# Mutating a minibinder against a Flavobacteriaceae ferredoxin

The target is ferredoxin from a Flavobacteriaceae bacterium.

Target sequence: MKSNELDISLKIVDRKGNVHIVDAPIDMGLNLMDIVRMYDLAPDGTIGVCGGIAMCASCQCYILSSHKLLDKSDEEEAMLGDVIEVKRNSRLACQIQINSELEGLAIELAPAELD

Starting binder sequence: QRHRRRFSKRGQRLLRLFKLFAARFSRASARQYRQQFRQFMRALARRLRHEPSAKAQRLFRELEAAYDRFEASHHYDPAAFLEEMHEIIIRFLN

In silico complex, binder last:
């Protein structure tokens, strides 16, 4: 049963380990990085540095739930091949579009990159 | 300043929708303004489908007028535009 079919609930573990349950509208063209930034779940300048075009790994996250996600693009795979602390469940948050299929999606933000 | 009255859960959701829109819009380029505004207006309309028509139409007219003024200004002041939208939405929720 849909309690609110225009929004989904997301579980986001921030870099300090704190758990946040947030709502995300599915009809605003937002990606997961947008949600993280808009709820201030990572310090400014530490996420989405390249503006979400898959040119940097600053929006890396780990997918904790079993949702089916779209396959990684070649650009995302290439970027993830260059990061430290990549895991099998690594994705770039800017490449995950918010839609109704992601209800209950759980993710953890990867550590900030070193200077 | 005086404490604002608490809004209903529906009102809080509408304000959250606006805040997400505002954060995205403030980062947008001029080419993206119309599309993002239209996305917000459609999302808002879907969430207000059960609202009395006259009240909802007044809200939409005021928001569209604010956007038209912003677009016509030639100086693109998104912060002032977003503040105007916020005030319009607050009045609607009161």
């Amino acid at each position: 049963m849909k309690s609110n079919e225009l929004d989904i609930s997301l579980k986001i573990v921030d870099r300090k380990g704190n758990v946040h349950i947030v709502d995300a509208p599915i009809d605003m063209g937002l990606n997961l990085m947008d949600i993280v930034r808009m709820y201030d779940l990572a310090p400014d300048g530490t996420i989405g540095v390249c503006g979400g075009i898959a040119m940097c790994a600053s929006c890396q996250c780990y997918i904790l739930s079993s949702h089916k996600l779209l396959d990684k693009s070649d650009e995302e795979e290439a970027m993830l091949g260059d990061v430290i602390e990549v895991k099998r469940n690594s994705r770039l948050a800017c490449q995950i579009q918010i839609n109704s299929e992601l209800e209950g999606l759980a993710i953890e933000l990867a550590p900030a990159e070193l200077d | 300043q005086r404490h604002r009255r608490r809004f209903s859960k529906r009102g809080q959701r509408l304000l959250r929708l606006f805040k997400l829109f505002a954060a995205r819009f403030s980062r947008a380029s001029a080419r993206q303004y119309r599309q993002q505004f239209r996305q917000f207006m459609r999302a808002l309309a879907r969430r207000l489908r059960h609202e009395p028509s006259a009240k909802a139409q007044r809200l939409f007219r005021e928001l569209e007028a604010a956007y038209d003024r912003f677009e016509a200004s030639h100086h693109y002041d998104p912060a002032a535009f977003l503040e105007e939208m916020h005030e319009i939405i607050i009045r609607f929720l009161n």

Every structure and change in binding described here is a computed prediction, not a measurement.

## L20A, R24L and E83R

In the binder's first helix, L20 rests against target P25 and M38, while R24 touches L30 and M38 and hydrogen-bonds to the backbone of M28 and G29. E83, in the fourth helix, has no steady target contact. Would L20A, R24L and E83R together change predicted binding?

Prediction: Yes, the variant binds far more strongly and becomes the template.

A20 fits against target P25, L30 and M38, and L24 against L30 and D34, while R83 makes no steady contact. Binder R16 also gains a salt bridge to target D7. A small residue beside a nonpolar one may suit this greasy patch better, though no single mutation can claim the credit.

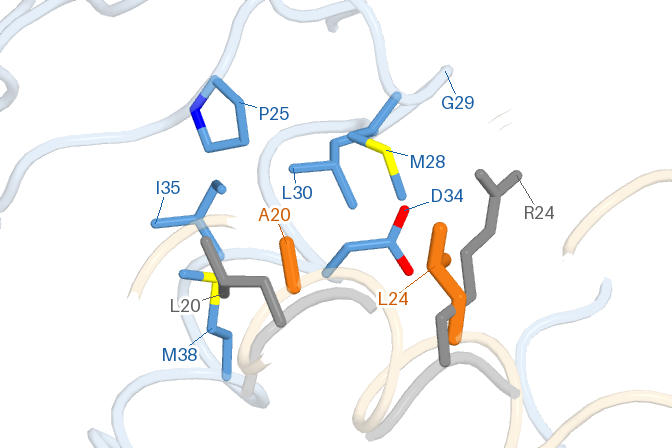
L20A and R24L beside target P25, L30, D34 and M38, with old side chains in gray, new ones in orange and target residues in blue. These views use one predicted model apiece and draw its polar contacts as dashes; the text follows the consensus of the predictions, so the two can differ.

## R47N and R49K

Binder R47, in the second helix, forms salt bridges with target D7 and D27, touches L6 and hydrogen-bonds to its backbone. R49, in a loop, only grazes L6. If we swap in R47N and R49K, does the modelled hold change?

Prediction: Yes, the binder loses much of its hold, and the template stays.

No reliable bound structure emerges. R47N is the likelier cause, since asparagine has neither the charge nor the reach to bridge those aspartates.

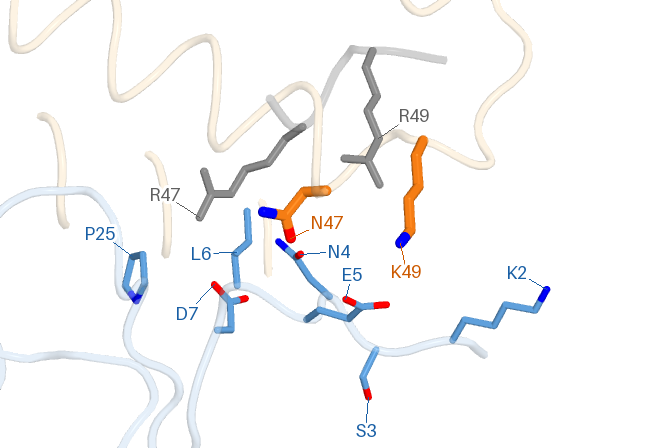
R47N and R49K near target E5, L6 and D7.

## Q39R

Binder Q39, in the second helix, lies against target M28. What does Q39R do to predicted affinity?

Prediction: It leaves affinity about where it was, so the template stands.

R39 keeps the M28 contact and adds a hydrogen bond to its backbone. That bond may simply replace one to water, for little net gain.

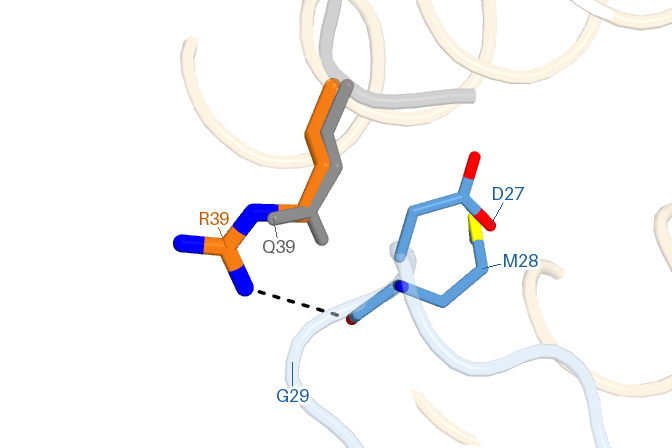
Q39R beside target D27, M28 and G29.

## L17V and A43R

Binder L17, in the first helix, sits against target P25 and M28. A43, in the second, just brushes D27 and M28. Would L17V with A43R bind any differently in the model?

Prediction: Yes, far more weakly, and neither mutation is kept.

The complex cannot be modelled with confidence. Valine may fall short of the surface leucine covers, or arginine may crowd the space around M28.

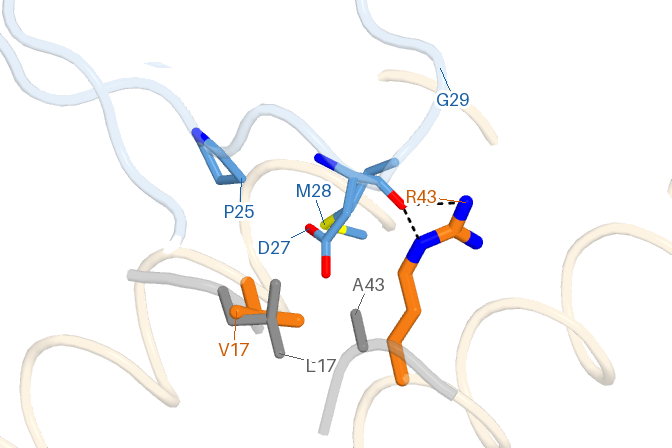
L17V and A43R near target P25, D27 and M28.

## L17Y, L24S and F40E

Binder L17 touches target P25 and M28, L24 touches L30 and D34, and F40, in the second helix, meets M28. With L17Y, L24S and F40E swapped in, is the predicted grip any different?

Prediction: Yes, it is much looser, and the template is unchanged.

The binder finds no dependable placement. All these mutations add polarity at a largely nonpolar contact, and a glutamate against M28 seems especially costly, but their effects cannot be separated.

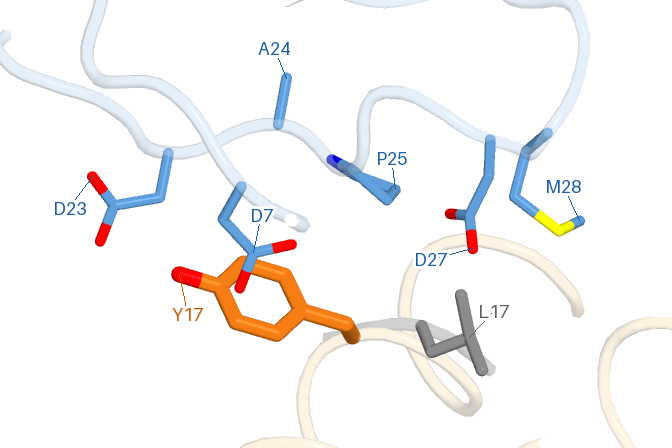
L17Y, overlaid on the template's pose, near target P25, D27 and M28.

## R10L

Binder R10, in the first helix, makes no lasting contact with the target. How does R10L affect computed affinity?

Prediction: It raises affinity, and this variant becomes the template.

L10 has no steady contact either, although binder R16 now also touches target P25. The contacts do not really explain the gain, which may come indirectly through the helix.

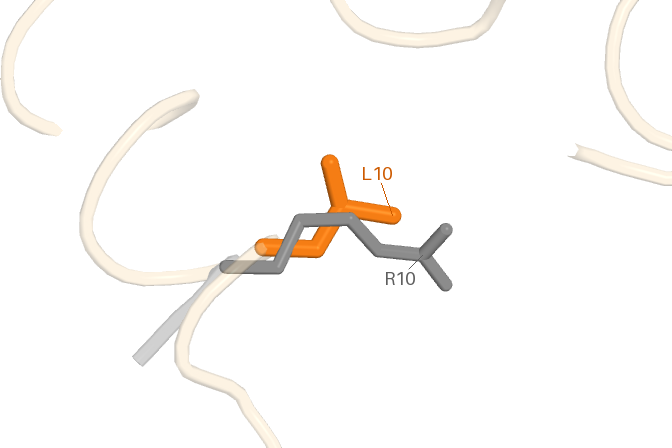
R10L, with no target residue close enough to be drawn.

## R16P and R47L

Binder R16, in the first helix, forms salt bridges with target D7 and D23 and leans on P25. R47 pairs with D7 and D27 and hydrogen-bonds to the L6 backbone. Would R16P and R47L alter predicted binding?

Prediction: Yes, binding is far weaker, so both are dropped.

There is no trustworthy pose to inspect. Neither replacement can pair with an aspartate, and proline probably also disrupts the helix.

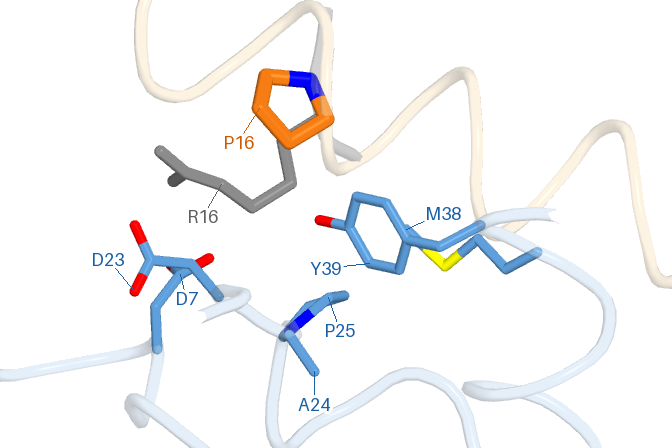
R16P, overlaid on the template's pose, near target D7, D23 and P25.

## L17R and R47L

Binder L17 covers target P25 and M28, while R47 engages L6, D7 and D27. If we swap in L17R and R47L, does the modelled binder hold on differently?

Prediction: Yes, it holds on much less well, and the template remains.

R17 takes over the salt bridges to target D7 and D27 and the hydrogen bond to L6, while L47 has no steady contact. However, binder A20 loses target P25, and binder F21 and Q39 lose M28. Supplying the charge from position 17 seems to come at the expense of nonpolar packing.

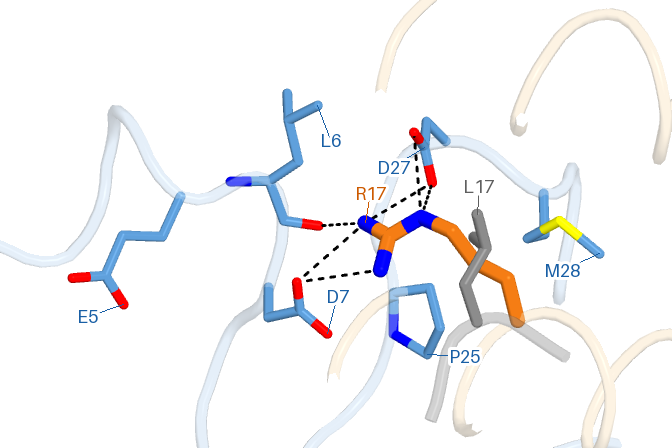
L17R among target L6, D7, P25, D27 and M28.

## A23V and R27Y

In the binder's first helix, A23 touches target M38, and R27 lies against target R37, placing like charges together. What do A23V and R27Y do to predicted affinity?

Prediction: They raise it, and both enter the template.

V23 reaches target R37 as well as M38, and Y27 rests against R37. Relief of charge repulsion and fuller packing are both plausible reasons, and this variant cannot tell them apart.

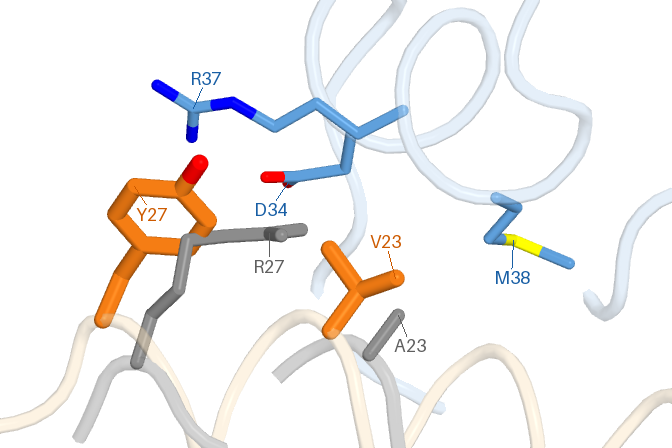
A23V and R27Y beside target D34, R37 and M38.

## F40Y

The ring of binder F40 sits against target M28. Would F40Y be expected to bind any differently?

Prediction: No, binding is essentially the same, and F40 stays.

Y40 keeps the M28 contact, suggesting that the ring does the work and the hydroxyl is tolerated. A new salt bridge from binder R49 to target E5 brings no evident benefit.

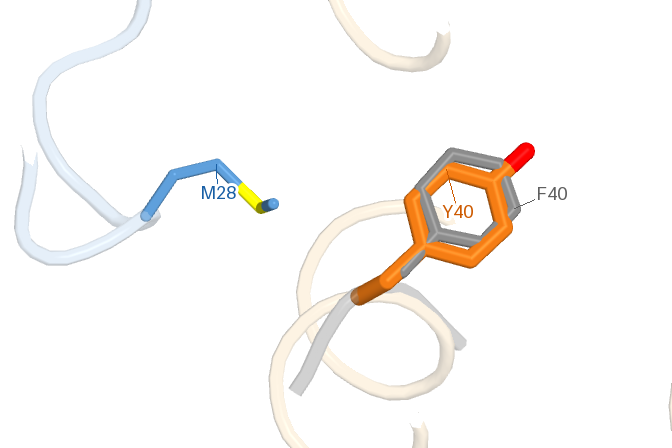
F40Y beside target M28.

## R13F, F21L and Q39L

In the binder's first helix, R13 skims target N4, L6 and D7, and F21 contacts M28, as does Q39 from the second helix. Does swapping in R13F, F21L and Q39L change the computed hold?

Prediction: Yes, much of the hold is lost, and the template carries on.

No convincing complex forms. Changing F21 and Q39 together may spoil the fit around target M28, though the bulky F13 could also contribute.

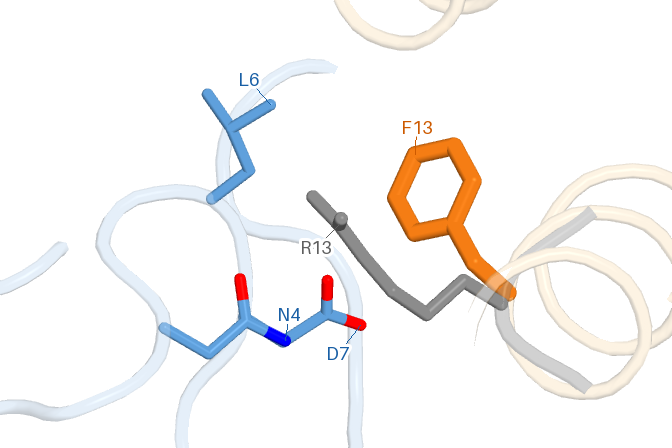
R13F, overlaid on the template's pose, near target N4, L6 and D7.

## K9P, K19R and R42Q

Binder K19, in the first helix, touches target M38 and hydrogen-bonds to its backbone. K9 in the same helix and R42 in the second have no steady target contact. What do K9P, K19R and R42Q do to modelled affinity?

Prediction: They leave it much the same, and none is carried forward.

R19 still touches M38 but loses the hydrogen bond, which therefore seems dispensable. P9 and Q42 make no lasting contact. Proline may be tolerated here because it sits early in the helix.

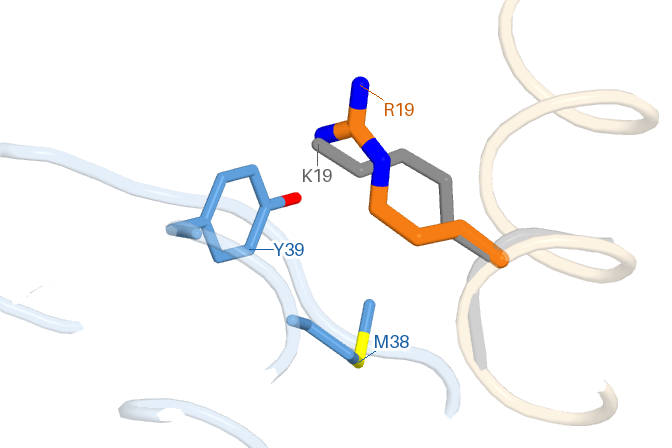
K19R beside target M38 and Y39.

## A20W and Q39M

Binder A20 nestles among target P25, L30 and M38, and Q39 touches M28. Would A20W with Q39M shift predicted binding?

Prediction: Yes, the variant binds far more weakly and is set aside.

Its position on the target is uncertain. Tryptophan is probably too large for the space alanine fills, although Q39M may share the blame.

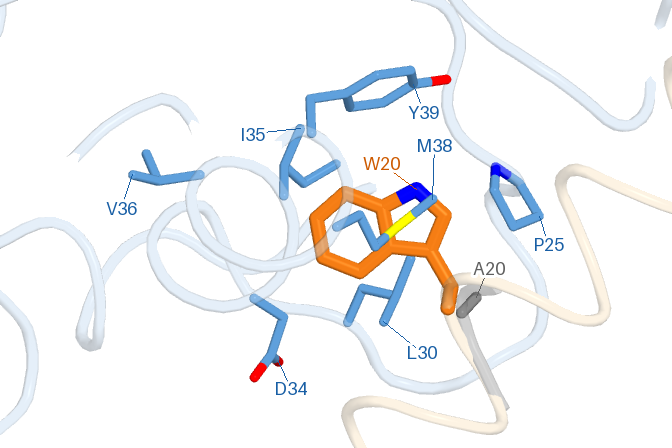
A20W, overlaid on the template's pose, among target P25, L30, M38 and Y39.

## A20Q and R46M

Binder A20 meets target P25, L30 and M38, while R46, in the second helix, lies against D27 and forms a salt bridge with it. With A20Q and R46M swapped in, does the predicted grip change?

Prediction: Yes, it weakens greatly, so the template is retained.

Q20 hydrogen-bonds to target Y39 but loses L30, and M46 touches L6 instead of D27. Binder K19, F21 and V23 also lose contacts. The longer residue at 20 may prop the helix away, on top of the lost salt bridge.

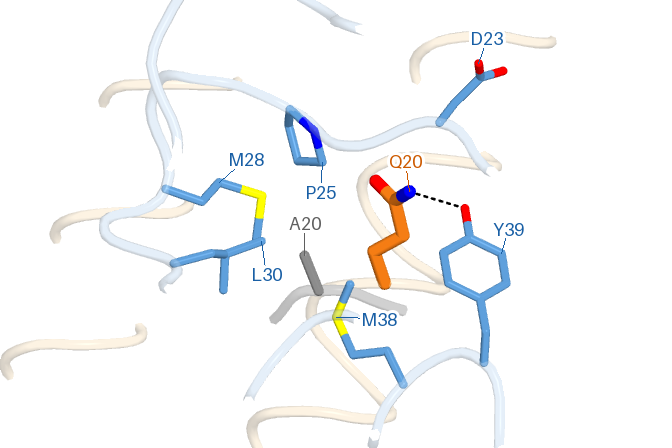
A20Q near target P25, L30, M38 and Y39.

## A20T and R46T

Again, binder A20 sits among target P25, L30 and M38, and R46 pairs with D27. Where do A20T and R46T leave computed affinity?

Prediction: They reduce it sharply, and neither is adopted.

T20 keeps alanine's neighbors, but T46 only grazes target L6 and the binder shifts. Binder R16 loses its salt bridge to target D23, K19 loses M38 and V23 loses R37. Either the branched side chain at 20 or the missing charge at 46 could be responsible.

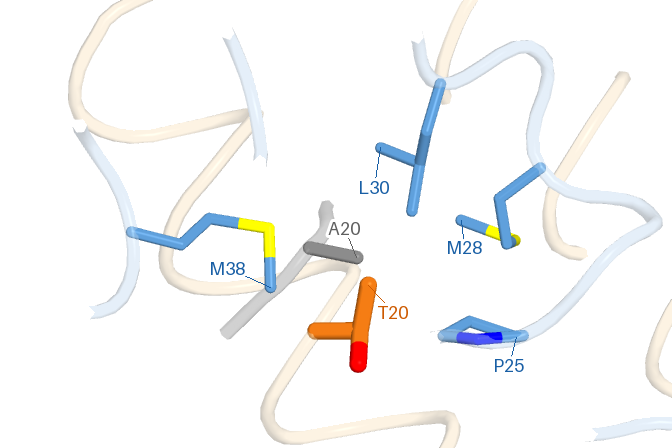
A20T among target P25, L30 and M38.

## R13L

Binder R13 makes only glancing contact with target N4, L6 and D7. Would R13L make a difference to predicted binding?

Prediction: No, essentially none, and the template keeps R13.

L13 just brushes N4 and D7. This position appears too peripheral for its charge to matter much.

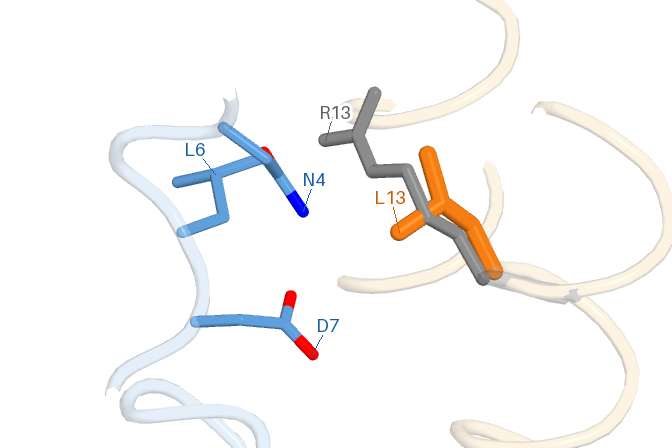
R13L near target N4, L6 and D7.

## What this target wants from a binder

The best design carries R10L, L20A, A23V, R24L, R27Y and E83R. It is predicted to bind far more strongly than the starting binder, with a confidently modelled interface.

Final binder sequence: QRHRRRFSKLGQRLLRLFKAFAVLFSYASARQYRQQFRQFMRALARRLRHEPSAKAQRLFRELEAAYDRFEASHHYDPAAFLREMHEIIIRFLN

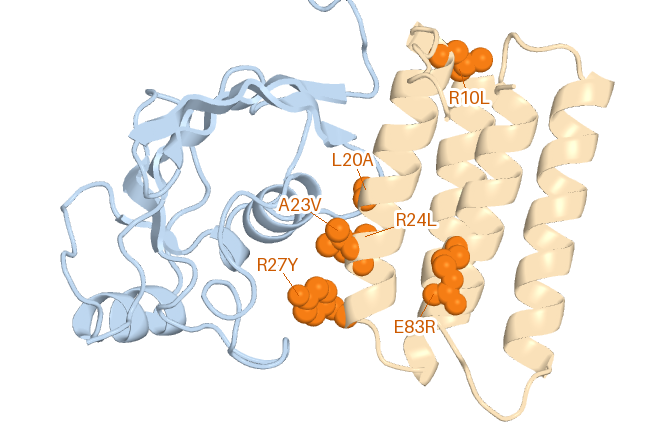
The final complex, with the target in pale blue, the binder in pale orange and side chains that differ from the start as orange spheres.

The predictions favor a close nonpolar fit over target P25, M28, L30 and M38. The binder supplies it with leucines at 17 and 24, a small alanine at 20, and aromatic rings at 21 and 40. Beside target R37, they favor uncharged packing from binder V23 and Y27. Leucine at binder position 10 also helps, without steady contact.

They also favor arginines facing the target's aspartates: binder R16 with D7 and D23, R46 with D27, and R47 with D7 and D27. Binder positions 13, 19 and 39 accept some substitutions, but extra polar bonds at the edges bring no predicted gain.

The changes to avoid are losing those arginines, replacing L17, enlarging A20 and putting charge into the nonpolar center. These warnings come from variants with several mutations, so the overall pattern is firmer than the verdict on any one position.